Researcher: The binder covers a mostly helical surface of a DUF2203 family protein from Actinomycetota, along with a short stretch of strand and loop.

The target is: MRDPSADPRLYRVRHFTPAEANAELEHVRPLVERLVEHRRAHVAALARQEELEGRIRGNGGGIPPAVLAEATAAVEREARSLARTVDEIAEHGAEVKDLDEGLIDFPALHRGETVLLCWRLGEDEIRYWHRVADGFAGRRPVEELDDSASK

The starting design, a 69-residue minibinder, is: MEKDEKRSERIRMIEQIYRLIKEVKSLLKELIKEKKKGRVKVSNILFAYIILSRLKRLLYRLIEEEDQQ

Computed backbone of the complex, before any changes:
């Protein structure tokens, strides 16, 4: 099939050139920095919750219910902060692909097919793209991107 | 009486826990489909954490109420 736009999910996405995505990145980068920060706190909250729950299941009882409730509230609070930040990033046209490494994608066109401009926190700018099926491991330089069908 | 009101509140909490468990099962089915397509949505993972946190808090409230008899 030569028309990937027949997939409704692909047909309705906003597409970016590398220049457009890099312009958005100036606003998105601080959001991704906060995302990774919230994720670190989320992982810490999960680890604390797991530790406390493990004491209840093991031979060590006596943890007050309020301490368990507070640990659980912390997990929820950080998960909600992450979800809000993911939504903010999506408002700029990017999709979060990895919370731990701060990986995002912007949809783009390559020979009329939807591909993904790929950026990971720590990189200066968007320099790579990949086909949807190939993922991060299949990244190619933006110089290989054929946007002649971008009109 | 007050006993009947506390019993009714407990039943409502148990019903809410049941609904949240069904929501988690539905999200798991969706995540499995997304994994097979190679495109897991991060928002669905985060939503699962939020639902599970709500479940745990309701369970802790039920436990606390039993301890206060």
């Amino acid at each position: 099939m030569r028309d990937p736009s027949a997939d409704p999910r692909l047909y309705r996405v906003r597409h970016f050139t590398p220049a457009e995505a890099n312009a958005e990145l100036e606003h998105v980068r601080p959001l991704v920095e906060r995302l990774v920060e919230h994720r670190r706190a989320h992982v810490a909250a999960l680890a604390r919750q797991e530790e406390l729950e493990g004491r209840i299941r093991g031979n060590g009882g006596g943890i007050p219910p309020a301490v368990l409730a507070e640990a659980t509230a912390a997990v929820e609070r950080e998960a909600r902060s992450l979800a809000r930040t993911v939504d903010e990033i999506a408002e700029h046209g990017a999709e979060v692909k990895d919370l731990d490494e701060g990986l995002i994608d912007f949809p783009a066109l390559h020979r009329g097919e939807t591909v993904l401009l790929c950026w990971r926190l720590g990189e200066d700018e968007i320099r790579y793209w990949h086909r949807v099926a190939d993922g991060f491991a299949g990244r190619r330089p933006v110089e290989e991107l054929d946007d002649s069908a971008s009109k | 009486m007050e006993k009947d009101e506390k019993r009714s509140e407990r039943i409502r909490m148990i019903e809410q826990i049941y609904r949240l468990i069904k929501e988690v099962k539905s999200l798991l089915k969706e995540l499995i489909k997304e994994k097979k397509k190679g495109r897991v949505k991060v928002s669905n993972i985060l939503f699962a954490y939020i639902i599970l946190s709500r479940l745990k808090r309701l369970l802790y409230r039920l436990i606390e109420e039993e301890d206060q008899q």

How do they meet?

Modeller: The binder's second helix lies across hydrophobic side chains bordered by charged ones. All structures and binding changes here are computed, not measured. Each variant is compared with the reference, the best design so far.

Researcher: What about changing the binder's lysine 37 to valine, valine 42 to isoleucine, isoleucine 50 to methionine and arginine 54 to methionine?

Modeller: Lys37 has no lasting contact. Val42 rests on the target's Val96, Lys97 and Leu99, Ile50 on its Ala79 and Arg80, and Arg54 sits near that same arginine. The set is predicted to diminish binding greatly. No reliable pose emerges, and no single mutation can be blamed.

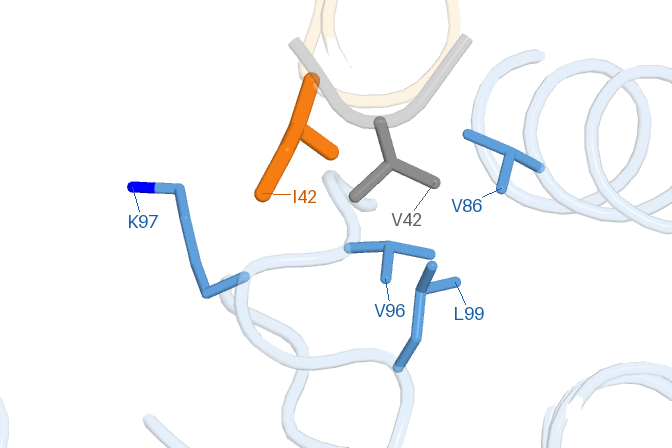
Valine 42 to isoleucine near the target's Val86, Val96, Lys97 and Leu99, with old side chains gray, new ones orange and target residues blue. These views use one predicted model apiece and draw its polar contacts as dashes; some don't hold up in repeat predictions, and the text doesn't count them.

Researcher: And arginine 39 to asparagine, leucine 46 to isoleucine, lysine 56 to leucine and tyrosine 60 to glutamate?

Modeller: Arg39 pairs with the target's Glu95, and Leu46 lies against its Leu82 and Ala83. Lys56 and Tyr60 both bond to the target's Glu53, with Lys56 also reaching its Gln49. This variant is predicted to diminish binding sharply. Its placement is uncertain, perhaps because several polar links go at once.

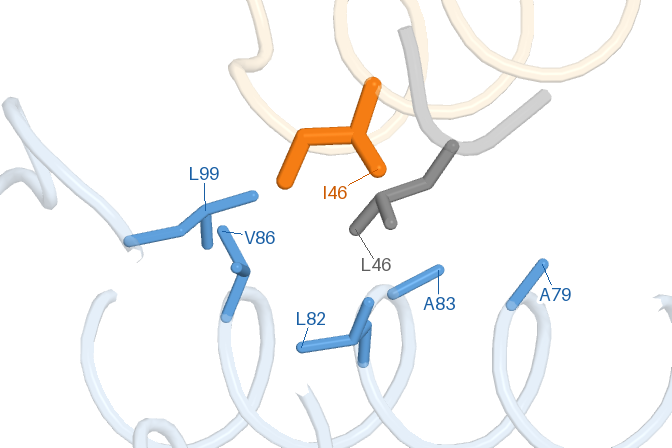
Leucine 46 to isoleucine beside the target's Ala79, Leu82, Ala83, Val86 and Leu99.

Researcher: What does glutamate 64 to aspartate do alone?

Modeller: Glu64, late in the binder's second helix, makes no regular contact. Shortening it is predicted to diminish binding greatly. The complex has no dependable pose, which the contacts do not explain.

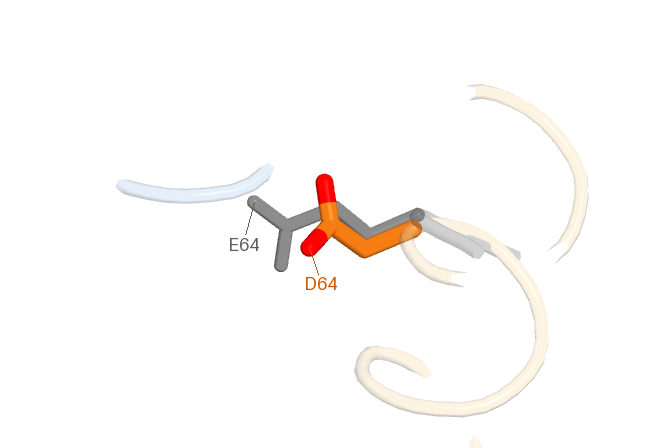
Glutamate 64 to aspartate, overlaid on the reference pose, with no target residue close enough to draw.

Researcher: And lysine 37 to glycine?

Modeller: Lys37, in the first helix, holds nothing on the target. The mutation is predicted to diminish binding steeply, again leaving the pose unresolved. Glycine can loosen a helix, but valine here also came in a variant without a reliable pose, so the cause is open.

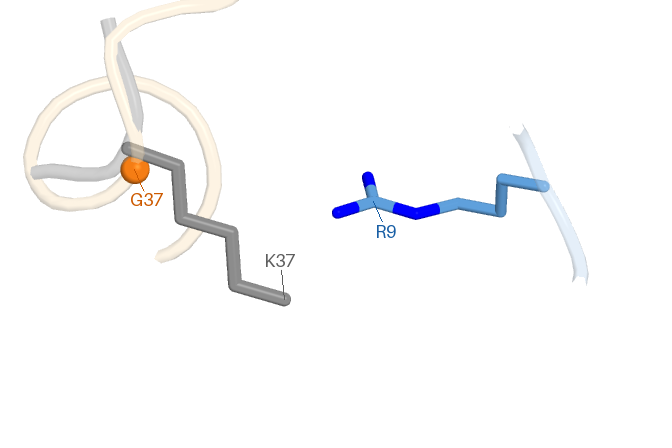
Lysine 37 to glycine, overlaid on the reference pose, near the target's Arg9.

Researcher: How about arginine 54 to alanine?

Modeller: Arg54, in the second helix, puts a positive charge near the target's Arg80. Replacing it is predicted to boost binding greatly, and this variant becomes the reference. Ala54 just grazes the target's Glu76. The binder's Lys35 gains a hydrogen bond to the backbone of the target's Lys97, while Arg39 loses its salt bridge and Arg57 its packing on the target's Thr72. Relief of charge repulsion is the likely reason. Methionine also removed the charge, but it is bulkier and came with other mutations.

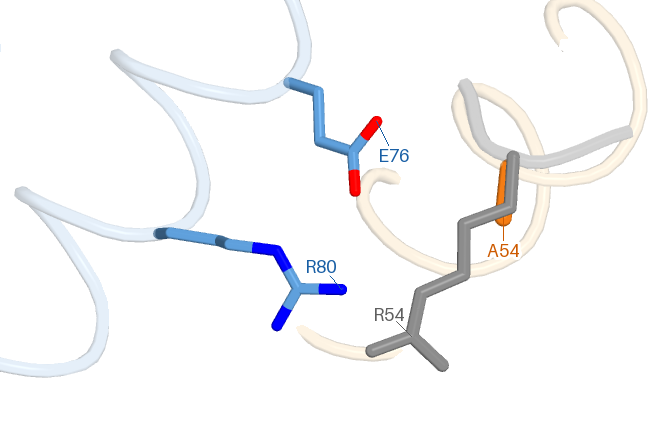
Arginine 54 to alanine beside the target's Glu76 and Arg80.

Researcher: Keeping Ala54, what about lysine 41 to proline, arginine 57 to tryptophan, tyrosine 60 to glutamate and glutamate 64 to leucine?

Modeller: In this reference, Lys41 leans on the target's Glu95 and Arg57 pairs with its Glu76. Tyr60 bonds to its Glu53 and covers Leu68, while Glu64 meets its Pro65. Together the mutations are predicted to diminish binding. Pro41 and Trp57 only brush the target, though Leu64 keeps the proline contact. Glu60 gains a hydrogen bond to the target's Thr72 but sits near its Glu53. That repulsion and the lost salt bridge may both contribute.

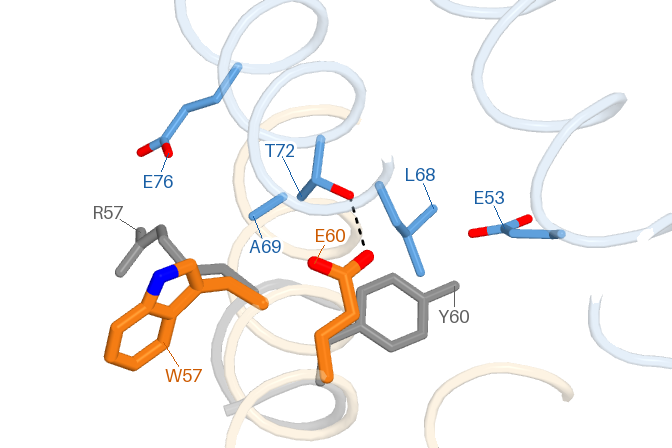
Tyrosine 60 to glutamate and arginine 57 to tryptophan, with the target's Glu53, Leu68, Ala69, Thr72 and Glu76.

Researcher: What happens with serine 8 to alanine?

Modeller: Ser8, in the first helix, is off the interface. Binding is predicted to stay about the same. Alanine suits helices, but it makes no contact either, and the reference keeps serine.

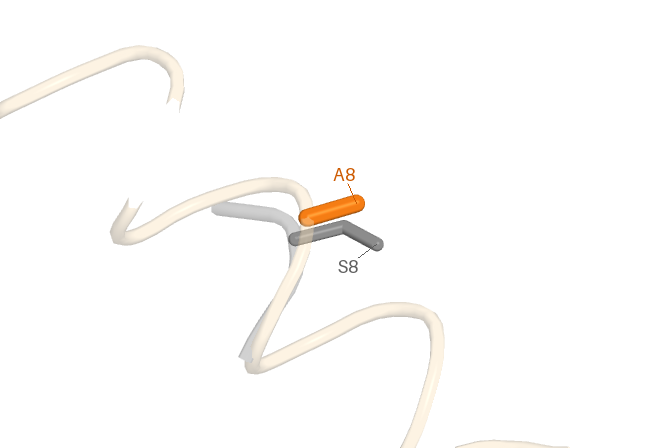
Serine 8 to alanine, with no target residue close enough to draw.

Researcher: And lysine 25 to glutamate?

Modeller: Lys25, on the same helix, has no steady partner on the target. Reversing its charge leaves predicted binding essentially unchanged. The binder's Arg57 picks up packing on the target's Thr72, but Glu25 remains unengaged and is not kept.

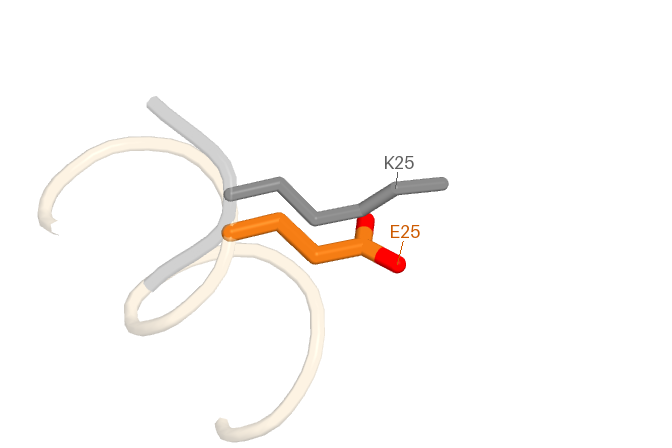
Lysine 25 to glutamate, with no target residue near enough to show.

Researcher: What of valine 42 to histidine, isoleucine 50 to glutamine, tyrosine 60 to leucine and glutamate 64 to tryptophan?

Modeller: All four touch the target: Val42 at the strand around Val96, Ile50 at Ala79 and Arg80, Tyr60 at Glu53 and Leu68, and Glu64 at Pro65. The combination is predicted to diminish binding severely. No convincing pose remains. Making two hydrophobic contact residues polar could be costly, though neither change is isolated.

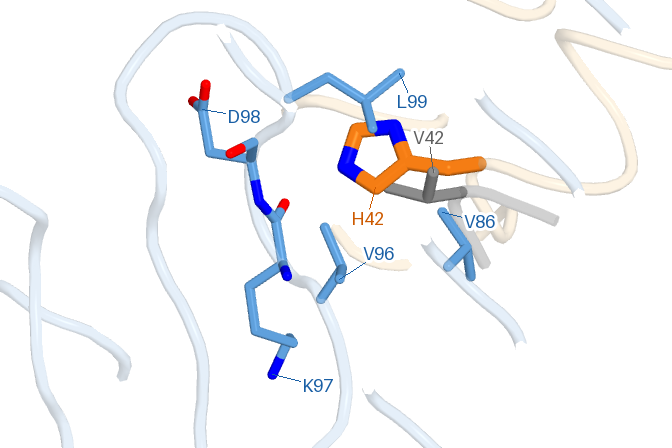
Valine 42 to histidine near the target's Val86, Val96, Lys97, Asp98 and Leu99.

Researcher: And asparagine 44 to glutamate, alanine 48 to glutamine, serine 53 to alanine and glutamate 64 to aspartate?

Modeller: All lie in the second helix. Asn44 and Ala48 make no consistent contact, Ser53 rests on the target's Glu76, and Glu64 on its Pro65. This set is predicted to boost binding, so the new reference carries all four alongside Ala54. Ala53 and Asp64 keep those contacts, and Glu44 and Gln48 add none. Replacing asparagine and serine may steady the helix, but no one mutation can take the credit. Asp64 alone fared badly in the starting design, so its effect seems to depend on context.

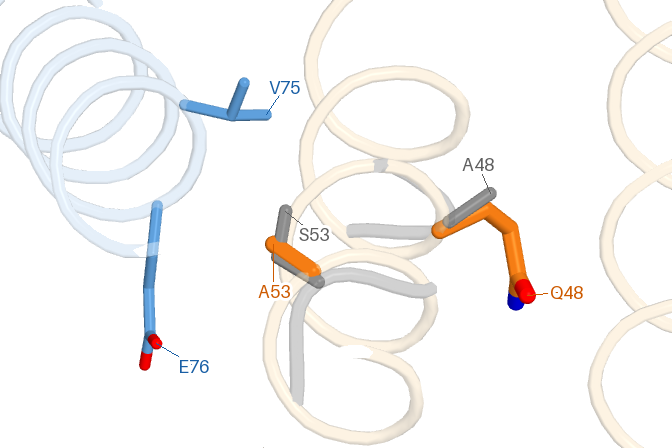
Serine 53 to alanine and alanine 48 to glutamine, with the target's Val75 and Glu76.

Researcher: What does leucine 59 to tyrosine do?

Modeller: Leu59 is on the second helix but does not engage the target. No real change in binding is predicted. The tyrosine finds no partner either, and although the binder's Leu46 now reaches the target's Val86, the reference stands.

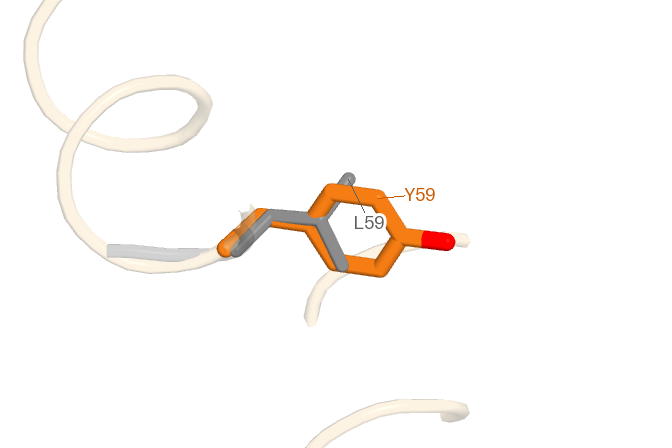
Leucine 59 to tyrosine, with no target residue within drawing range.

Researcher: How about lysine 35 to phenylalanine?

Modeller: Lys35, in the first helix, now bonds to the backbone of the target's Lys97 and forms a salt bridge with its Asp98. The swap is predicted to leave binding about level. Phe35 lies against Lys97, while the binder's Val42 and Leu46 each trade a contact for the target's Val86. New packing may offset the lost polar links. Lysine stays.

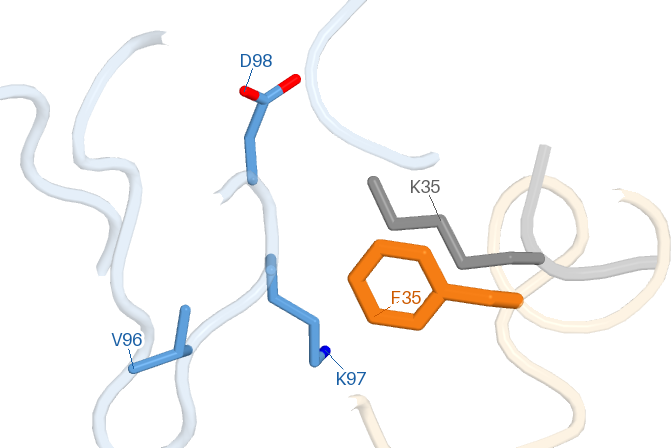
Lysine 35 to phenylalanine beside the target's Val96, Lys97 and Asp98.

Researcher: And alanine 54 to serine?

Modeller: Ala54 only skims the target's Glu76. Predicted binding hardly moves. Ser54 hydrogen-bonds to that glutamate and the binder's Arg57 packs more widely, but its Lys56 loses the bond to the target's Gln49 and its Tyr49 loses the target's Leu46. Being small and uncharged seems to be what matters here. Alanine remains.

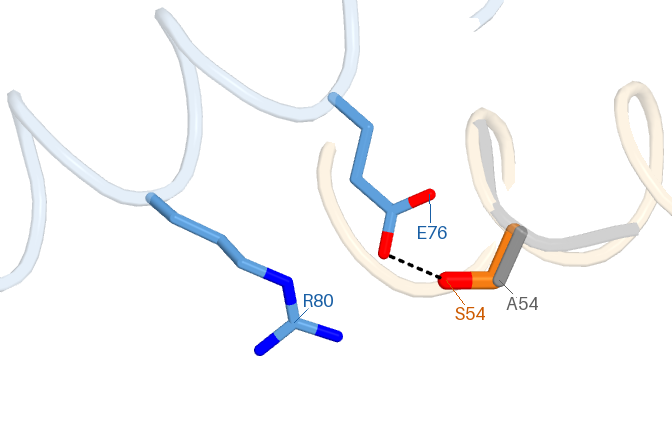
Alanine 54 to serine beside the target's Glu76 and Arg80.

Researcher: What about lysine 35 to arginine, valine 42 to threonine, arginine 57 to glutamate and aspartate 64 to histidine?

Modeller: Lys35 and Val42 hold the target's stretch from Val96 to Leu99, Arg57 pairs with its Glu76, and Asp64 meets its Pro65. These mutations are predicted to diminish binding. Arg35 loses contact, Thr42 exchanges some packing for a hydrogen bond to the backbone of the target's Val96, and His64 stays on the proline. Glu57 faces the target's Glu76, turning attraction into repulsion, which is plausibly part of the cost.

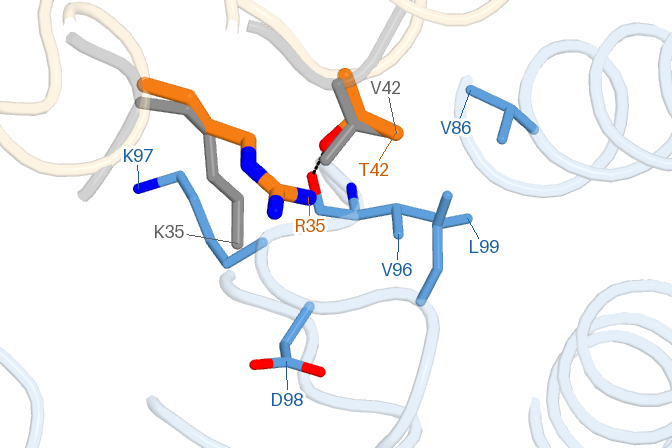
Valine 42 to threonine and lysine 35 to arginine, with the target's Val86, Val96, Lys97, Asp98 and Leu99.

Researcher: And arginine 57 to lysine alone?

Modeller: Arg57 supplies the salt bridge to the target's Glu76. With lysine, binding is predicted to hold steady. The bridge survives, suggesting either positive side chain serves. The reference retains arginine.

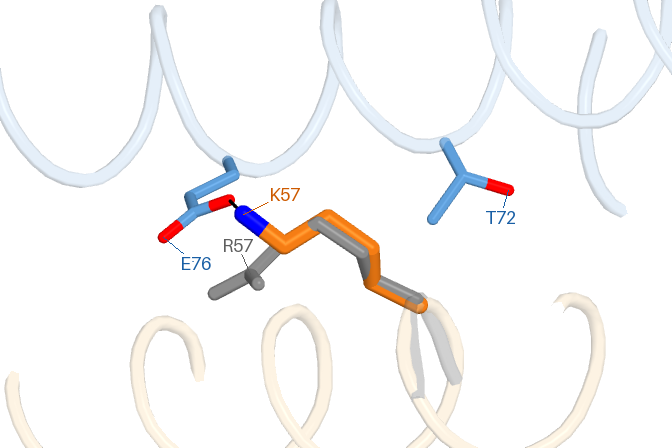
Arginine 57 to lysine near the target's Thr72 and Glu76.

Researcher: What follows from lysine 41 to glycine, tyrosine 49 to phenylalanine, tyrosine 60 to phenylalanine and aspartate 64 to asparagine?

Modeller: Lys41, in the loop, touches the target's Glu95, and Tyr49 covers its His42 and Leu46. Tyr60 bonds to its Glu53, and Asp64 rests on its Pro65. The variant is predicted to diminish binding substantially. Gly41 loses contact, Asn64 hardly reaches the proline, and Phe49 keeps both partners. Phe60, lacking the hydroxyl, lies on the target's Pro65, Leu68 and Ala69. The missing hydrogen bond and a floppier loop are possible causes.

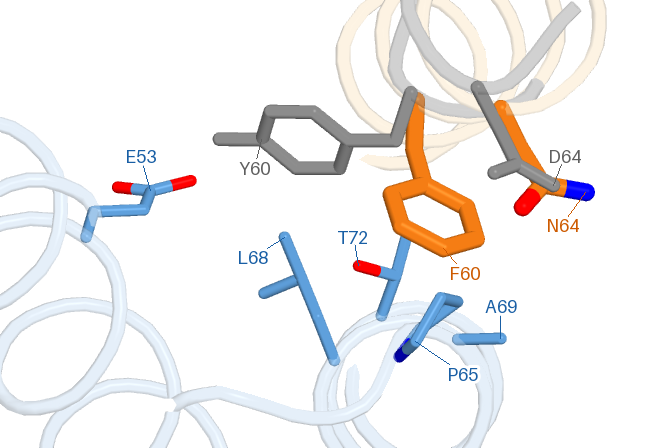
Tyrosine 60 to phenylalanine and aspartate 64 to asparagine, with the target's Glu53, Pro65, Leu68, Ala69 and Thr72.

Researcher: How does leucine 46 to phenylalanine fare?

Modeller: The binder's Leu46 nestles against the target's Leu82 and Leu99. The ring is predicted to diminish binding greatly. It touches the same leucines, while the binder's Lys35 loses its salt bridge to the target's Asp98. Phenylalanine may be too bulky for this spot.

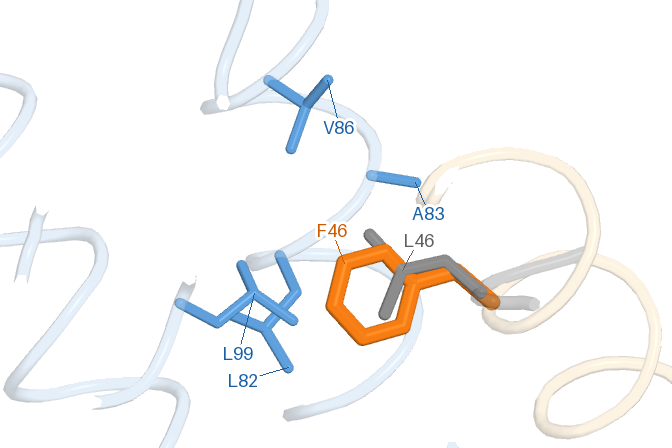
Leucine 46 to phenylalanine among the target's Leu82, Ala83, Val86 and Leu99.

Researcher: And leucine 46 to isoleucine by itself?

Modeller: Leu46 again starts against those two target leucines. Binding is predicted to be much the same, so leucine stays. Ile46 keeps both contacts and adds the target's Ala83. An aliphatic side chain of this size apparently fits, which suggests the earlier variant containing it suffered for other reasons.

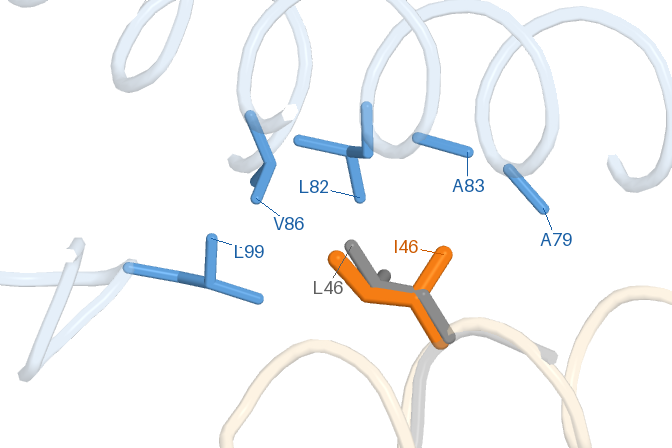
Leucine 46 to isoleucine among the target's Ala79, Leu82, Ala83, Val86 and Leu99.

Researcher: Which design is best overall?

Modeller: The one with Glu44, Gln48, Ala53, Ala54 and Asp64. Its modelled interface is confident, and the mutations together are predicted to boost binding greatly over the start.

Its sequence is: MEKDEKRSERIRMIEQIYRLIKEVKSLLKELIKEKKKGRVKVSEILFQYIILAALKRLLYRLIDEEDQQ

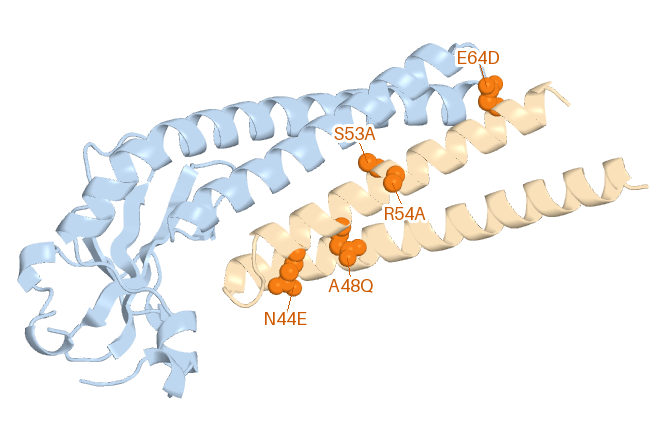
The final complex, target pale blue and binder pale orange, with side chains that differ from the start as orange spheres.

Researcher: What does this target want from a binder?

Modeller: The predictions favor a helix with hydrophobic contacts and matching charges beside them. Binder position 46 suits leucine or isoleucine against the target's Leu82 and Leu99. Position 54 suits alanine or serine near the target's Arg80, and position 57 arginine or lysine opposite its Glu76. Position 35 accepts lysine or phenylalanine.

The binder's Val42, Tyr49 and Ile50 supply further packing, and its Lys56 and Tyr60 bond to the target's Glu53. These look worth keeping, though they change only in groups.

The predictions argue against phenylalanine at binder position 46 and arginine at 54, and, less certainly, against glutamate at 57 or 60, where it faces the target's own negative charges.